Nanobody design against a bacterial anti-sigma factor antagonist

The target was a bacterial anti-sigma factor antagonist, or possibly one domain of it. Its site was a largely helical surface with adjoining loop residues, and the binder was a 112-residue nanobody (VHH). All structures and binding outcomes here were computed, and none was checked by experiment.

Target sequence: MQMRSFWDQDVYVIELAGKLMGGPDSEGFHSQVKEAVQRGGRNVIVDLRGVDWLNSWGVGLLVSAYTTIKNSGGQLALVGCSPKVMTVFKMTRFDSVFIFADSVTGAVSKF

Starting nanobody sequence: EVQLVESGGGLVQAGGSLRLSCVASGIIYSDSIQAWYRQPPGNERDWVATIHRDLILSADSVKGRFTVSRDNAKNTLYLQMNSLEPEDTATYYCWDFENDIWGQGTLVTVSS

Here is the predicted structure of the unmutated complex.
Amino acid sequence: MQMRSFWDQDVYVIELAGKLMGGPDSEGFHSQVKEAVQRGGRNVIVDLRGVDWLNSWGVGLLVSAYTTIKNSGGQLALVGCSPKVMTVFKMTRFDSVFIFADSVTGAVSKF
Amino acid sequence: EVQLVESGGGLVQAGGSLRLSCVASGIIYSDSIQAWYRQPPGNERDWVATIHRDLILSADSVKGRFTVSRDNAKNTLYLQMNSLEPEDTATYYCWDFENDIWGQGTLVTVSS
């Protein structure tokens, strides 16, 4: 899993790439989510355009981010889910948990 | 290779309770997403509930009546069904996301 994060105005964007299937990179992701909240970010976007696949660990990674942000009073959106990735959310019914959009701009309009 | 086997189905009167079990033969990761589905006679499979770690999602039609739990030491997923209604009559299936496998199902019949 590759990760890059940045502020886009008042929105914190975390771009992920590759496969979300576990490994040591989860600690870095959790740290970026905590940083966003600590710096007063209420709206966080996880950009999944570069993500090819995810398993239960990958879903769990995103759910943990959702919980952290929701508990701080914020909102999380997922953008750029491929059809394969969206199928994972639909089959597991985690599609009822997240806000989805095609783009960062689209996600901002739903906050 | 992993197989799932449901058990605990049967005939029960409305208002009654049943506990279904889904035992995995083989390696299931403790972090795996698992779910219960049901197929009423002559209908498509409907989602019942999903469990992942401590998170449980349930269909509105069963919320408050059905409880999902998992015993990782026994490699077993449970569905506790209370306050059963005739509309709960279905074949109940467990599903494991990681392996994309289903059990053979266990029939639950709720008589009025």

Residues were numbered sequentially along each chain, without an antibody scheme. In the starting model, binder Ile33 in CDR1 lay against target Ser56, Val59, Thr92 and Phe94. In CDR2, Thr50 and His52 hydrogen-bonded to the target backbone, while Leu55 and Leu57 met target Phe94. In CDR3, Phe97 rested on target Asn55, Val88 and Thr92, and Glu98 hydrogen-bonded to target Ser56. Each step mutated the current lead, meaning the best design up to that point.

The first step was L57T, and next to the starting design this variant was predicted to bind worse. Leu57 in CDR2 had covered target Phe94 and Val97, whereas the shorter, more polar threonine reached only Val97. New contacts elsewhere in CDR2 apparently did not make up for this, and the starting design remained the lead.

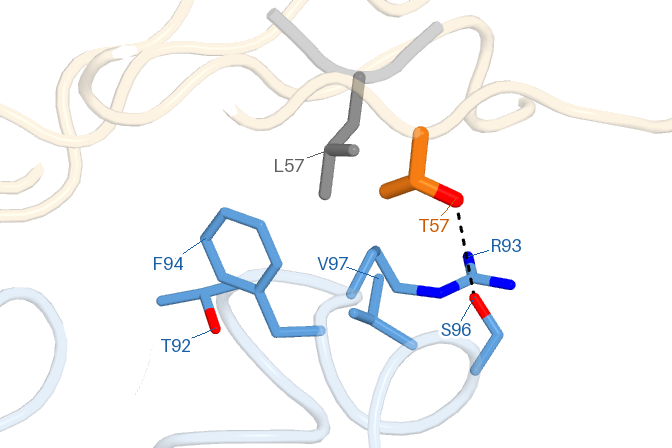
L57T near target Phe94 and Val97, with the old side chain in gray, the new one in orange and target residues in blue. These views use one predicted model apiece and draw its polar contacts as dashes; only those that persist from model to model count as bonds in the text.

Versus the current lead, R53L/L57T was predicted to be a much weaker binder. Arg53 in CDR2 had rested on target Gly60, but the variant could not be placed reliably on the target, so the contacts offered no explanation. The pair was dropped.

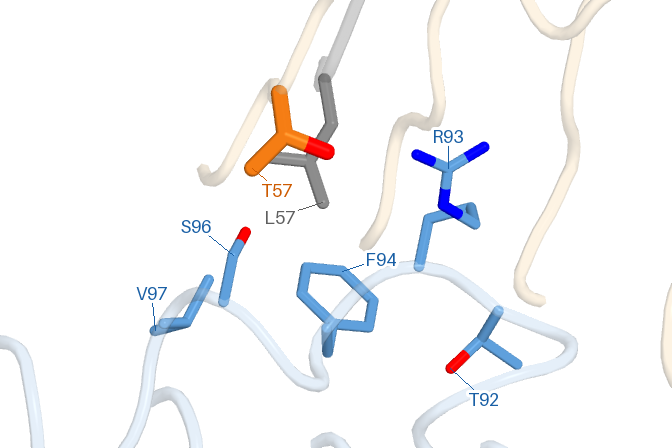
L57T beside target Arg93, Phe94 and Val97.

After Y29F/I56A/L57T, the binder was predicted to bind more tightly, and it became the lead. Neither position 29 in CDR1 nor 56 in CDR2 touched the target consistently, before or after. Thr57 now reached both target Phe94 and Val97, and binder His52 gained contact with target Val59 and a hydrogen bond to the Gly60 backbone. Since L57T alone had fared worse, one or both companions may have helped the loops settle differently.

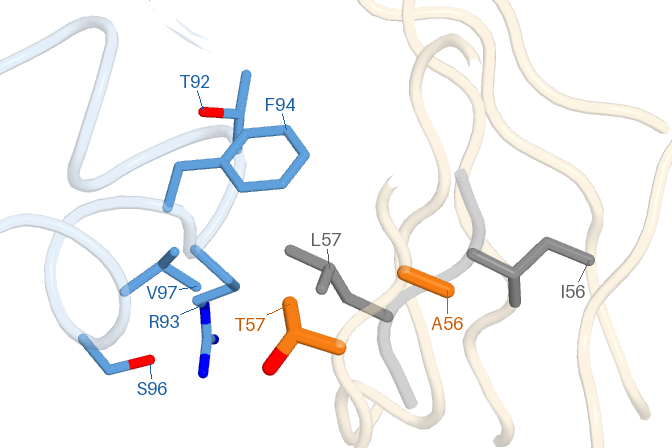
L57T and I56A, with target Arg93, Phe94 and Val97.

According to the prediction, Q34R/H52Y/T57L made the binder far worse at holding the target, and it was set aside. The bulkier Tyr52 lost histidine's hydrogen bonds to the backbone of target Ser56 and Gly60, and neighbouring Arg53 lost its hold on target Gly60 and Ser64. Leu57 touched the same residues as threonine, and position 34 in CDR1 still had no lasting contact. Crowding at 52 was a plausible cause, though not an isolated one.

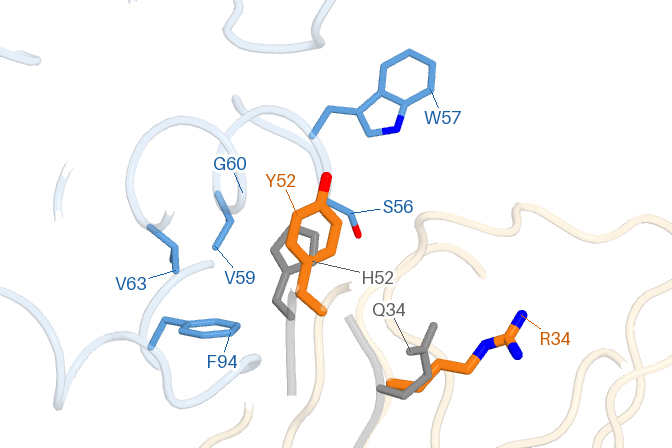
H52Y and Q34R, with target Ser56, Val59, Gly60 and Phe94.

S32N/T57M/F97L was computed to give a much worse binder, so the lead stood. Phe97 had spanned target Val88, Met91 and Thr92, but the smaller leucine kept only Val88. Met57 held target Phe94 and lost Val97, while Asn32 in CDR1 moved closer against target Ser56. Thinner coverage of the hydrophobic surface may have outweighed the gains.

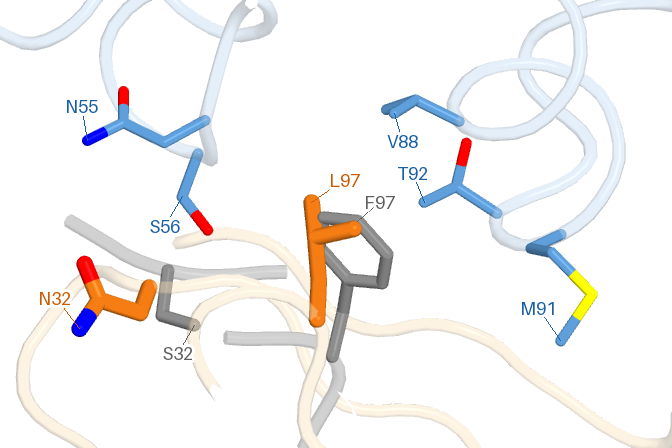
F97L and S32N, with target Ser56, Val88, Met91 and Thr92.

Relative to the current lead, D31H/H52L was expected to be detrimental to binding and was not kept. His31 in CDR1 lay against target Trp57, which the aspartate had only grazed. Leu52 added contact with target Val63, but its hydrocarbon side chain could not replace histidine's hydrogen bonds to the target backbone.

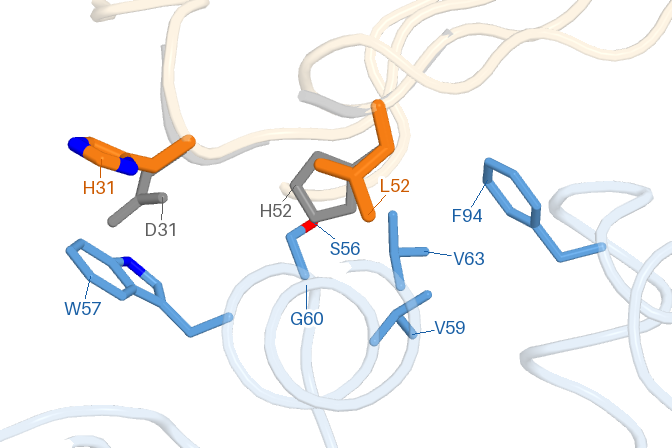
H52L and D31H, with target Ser56, Trp57, Gly60 and Val63.

Next to the current lead, I33L/R53S/L55I was expected to bind far worse, and it was discarded. Ile33 had sat among target Ser56, Val59, Thr92 and Phe94, Arg53 had bonded to target Gly60 and Ser64, and Leu55 had covered target Val63, Tyr66 and Phe94. No dependable complex emerged. Exchanging leucine and isoleucine moves a branch point, which can spoil a close fit, but no single mutation could be blamed.

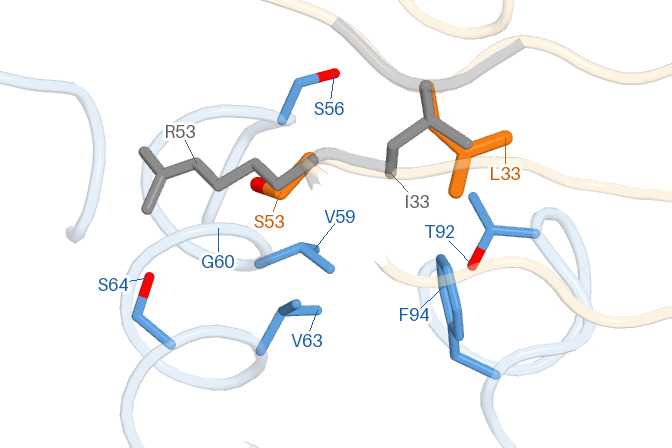
I33L and R53S, overlaid on the earlier design's pose, with target Val59, Gly60, Ser64 and Phe94.

The T57S/F97I variant was modelled as a much weaker binder than the lead, which again stayed. Its position on the target was uncertain. Serine lacks threonine's methyl group and isoleucine lacks the broad aromatic ring, so the pair may have left too little nonpolar surface against target Phe94 and Val97 on one side and Val88 and Met91 on the other.

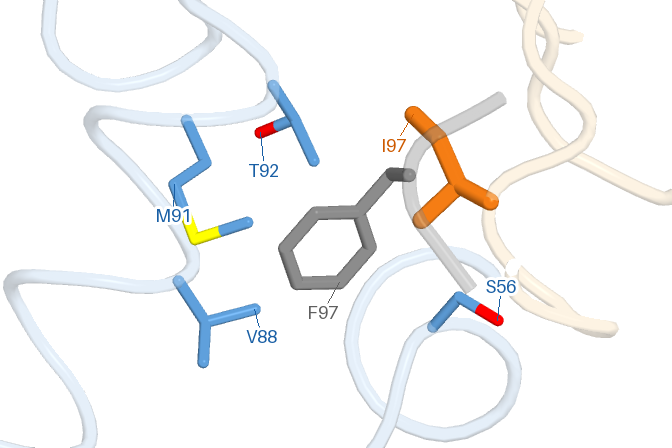
F97I near target Val88, Met91 and Thr92.

After H52L/R53Y, the binder was predicted to bind more loosely, and the pair was dropped. Leu52 again traded hydrogen bonds for contact with target Val63. Tyr53 stayed on target Gly60 without arginine's bonds to Gly60 and Ser64, and binder Leu55 slipped off target Tyr66. The added nonpolar contact seemed too little to pay for these losses.

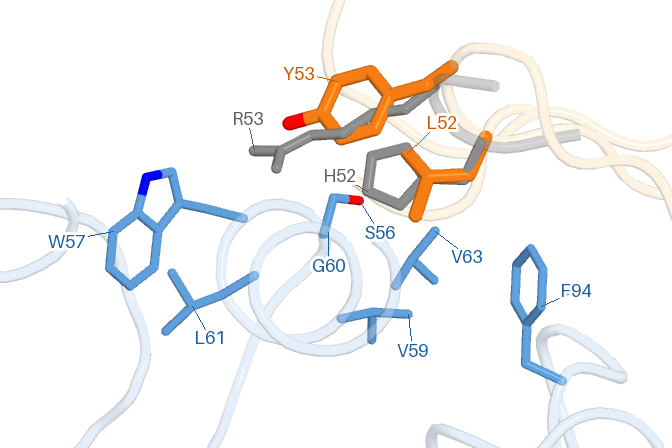
H52L and R53Y, with target Ser56, Gly60, Val63 and Phe94.

According to the prediction, D31H alone left the binder about as good at holding the target as before. Asp31 had brushed target Ser56 and Trp57, and His31 only brushed Ser56. Such marginal contact fitted a neutral result, and the lead was unchanged.

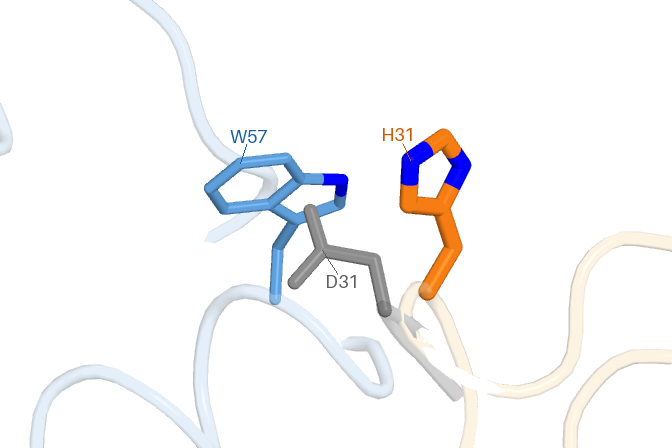
D31H beside target Trp57.

S32R/L55S/E98S was computed to produce a far worse binder and was not carried forward. There was no trustworthy model of the complex. The mutations put a large charged residue at the edge of target Ser56, took away the leucine covering target Val63, Tyr66 and Phe94, and shortened the glutamate that had bonded to Ser56. Any of these could have mattered.

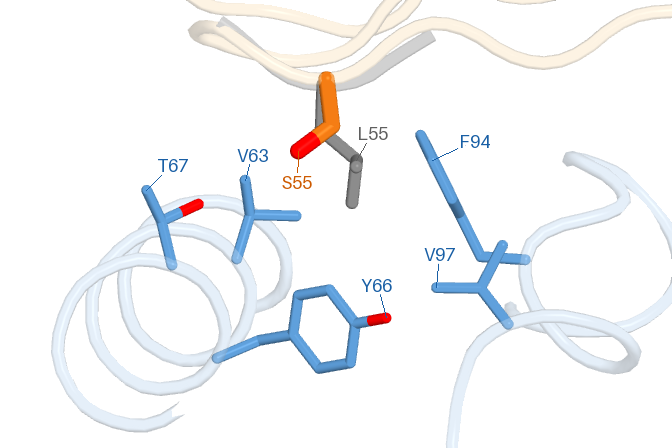
L55S, overlaid on the earlier design's pose, with target Val63, Tyr66 and Phe94.

H52L alone was predicted to be detrimental to binding relative to the current lead, so histidine stayed. Leucine preserved the packing against target Val59, Gly60 and Phe94 but lost the hydrogen bonds to the Ser56 and Gly60 backbone. This was the clearest sign that position 52 needed to supply polar partners as well as fill space.

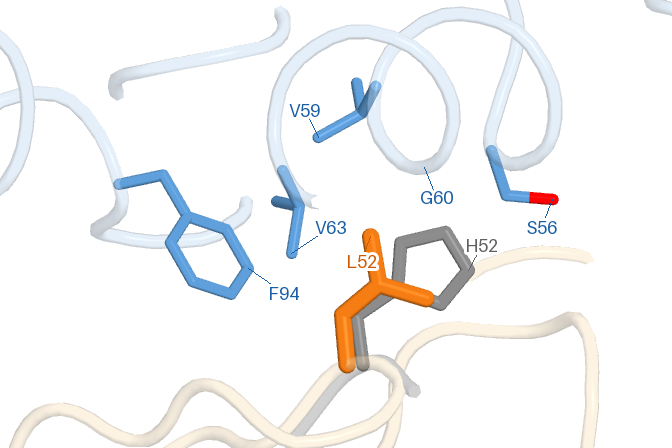
H52L among target Ser56, Val59, Gly60 and Phe94.

Next to the current lead, D31H/R53L was predicted to bind better, and it took over as lead. His31 lay against target Trp57. Leu53 gave up arginine's hydrogen bonds but covered target Gly60 and Val63, where glycine's lack of a side chain lets a nonpolar group approach the helix closely. Because D31H alone had been neutral, R53L probably contributed, perhaps jointly with His31. Its poor showing alongside L57T on the starting design suggested that the background mattered.

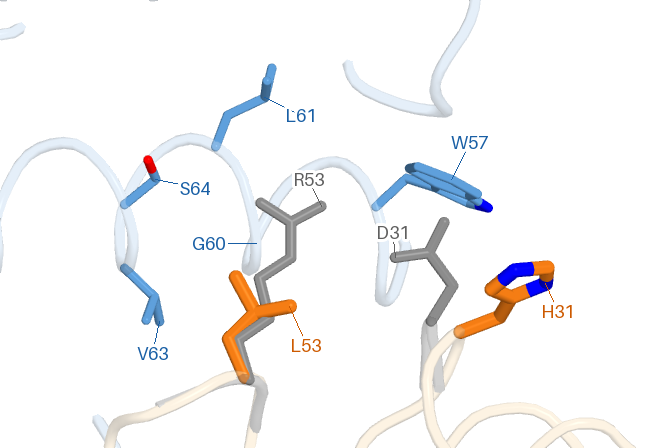
R53L and D31H, with target Trp57, Gly60, Val63 and Ser64.

Versus the current lead, T50W was modelled as a far weaker binder, and it was rejected. Thr50 had hydrogen-bonded to the backbone of target Thr92 while touching Phe94. The variant had no convincing bound arrangement, most likely because tryptophan removed the hydroxyl and was too large for the space.

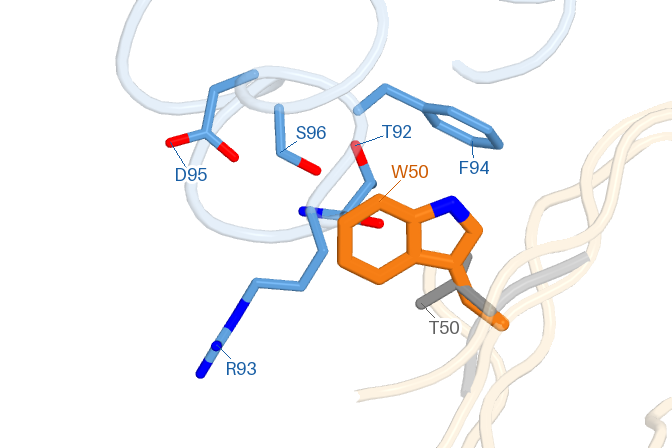
T50W, overlaid on the earlier design's pose, with target Thr92, Arg93 and Phe94.

After Q34L, the binder was expected to bind more tightly, and this variant became the lead. Neither glutamine nor leucine at 34 touched the target consistently. Binder Thr57 gained contact with target Arg93, and Ile33 lost target Phe94. These shifts did not explain the gain, which may have come from packing within the nanobody.

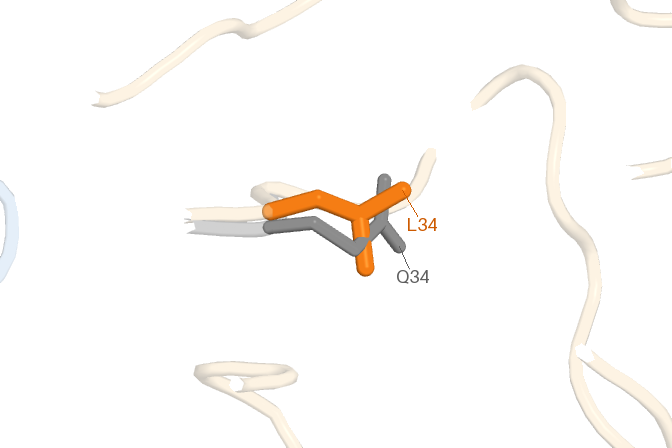
Q34L, with no target residue close enough to be drawn.

According to the prediction, T50I/H52Y/F97M made the binder much worse at holding the target, and the lead was retained. The complex could not be modelled with confidence. Isoleucine removed the hydroxyl that had bonded to target Thr92, tyrosine enlarged the residue facing target Ser56 and Gly60, and flexible methionine replaced the ring over target Val88 and Met91. Their effects could not be separated.

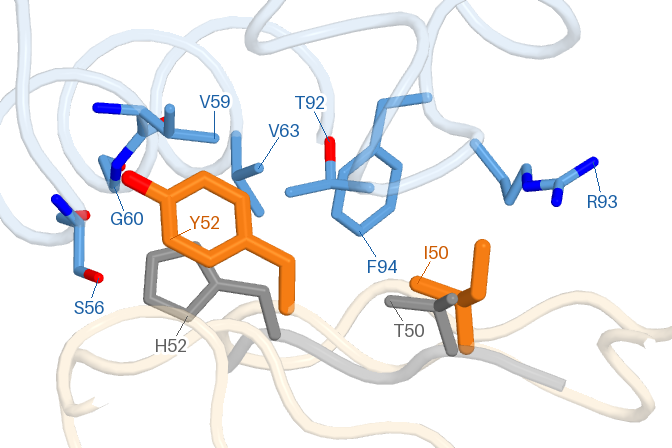
H52Y and T50I, overlaid on the earlier design's pose, with target Ser56, Gly60, Thr92 and Phe94.

T50S/H52N/L53F was predicted to give a worse binder and was not adopted. Ser50 preserved both the bond to target Thr92 and the contact with Phe94. Asn52, although polar, lost the backbone hydrogen bonds and touched only target Val63 and Phe94, while Phe53 kept target Gly60 but lost Val63. The contacts therefore pointed to positions 52 and 53 more than to 50.

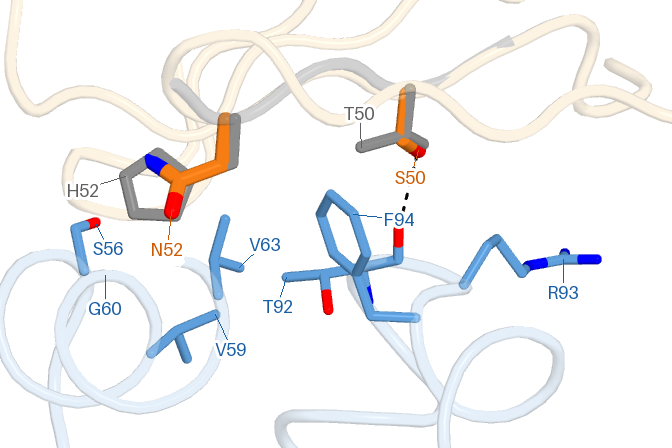
H52N and T50S, with target Ser56, Gly60, Thr92 and Phe94.

The best design overall carried Y29F/D31H/Q34L/R53L/I56A/L57T. It was predicted to bind far better than the starting nanobody, with a confidently modelled interface.

Final nanobody sequence: EVQLVESGGGLVQAGGSLRLSCVASGIIFSHSILAWYRQPPGNERDWVATIHLDLATSADSVKGRFTVSRDNAKNTLYLQMNSLEPEDTATYYCWDFENDIWGQGTLVTVSS

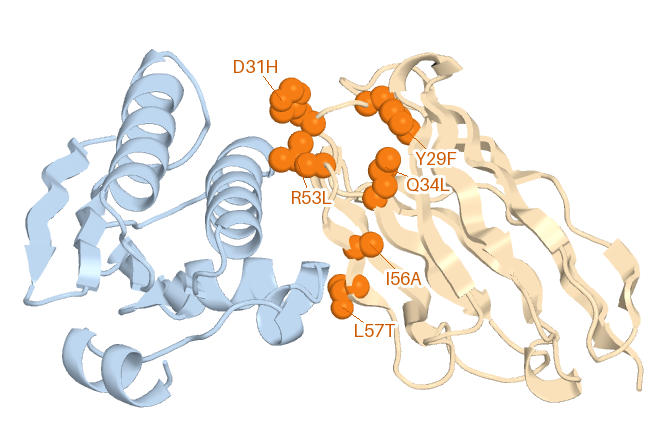
The final complex, with the target in pale blue, the binder in pale orange and the side chains that differ from the start as orange spheres.

For this target, the predictions favored nonpolar coverage anchored by hydrogen bonds to its backbone. Binder position 52 did best with histidine, which bonded to target Ser56 and Gly60 while packing against Val59, Val63 and Phe94. Position 50 appeared to need a small hydroxyl side chain for target Thr92. Around these, the favored design placed Leu53 over target Gly60 and Val63, Leu55 over Val63, Tyr66, Phe94 and Val97, and Thr57 by Arg93, Phe94 and Val97, although the choices at 53 and 57 depended on context.

The rest of the binder's interface came from Ile33 against target Ser56, Val59 and Thr92, aromatic Phe97 over Val88, Met91 and Thr92, Glu98 bonded to Ser56, Ile28 and His31 on Trp57, and framework Trp47 on Arg93. Away from the contact surface, leucine was preferred at 34. The predictions argued against bulk at 50 and against replacing His52. Variants that altered Ile33, Leu55, Phe97 or Glu98 also fared poorly, but that evidence came only from combined mutations.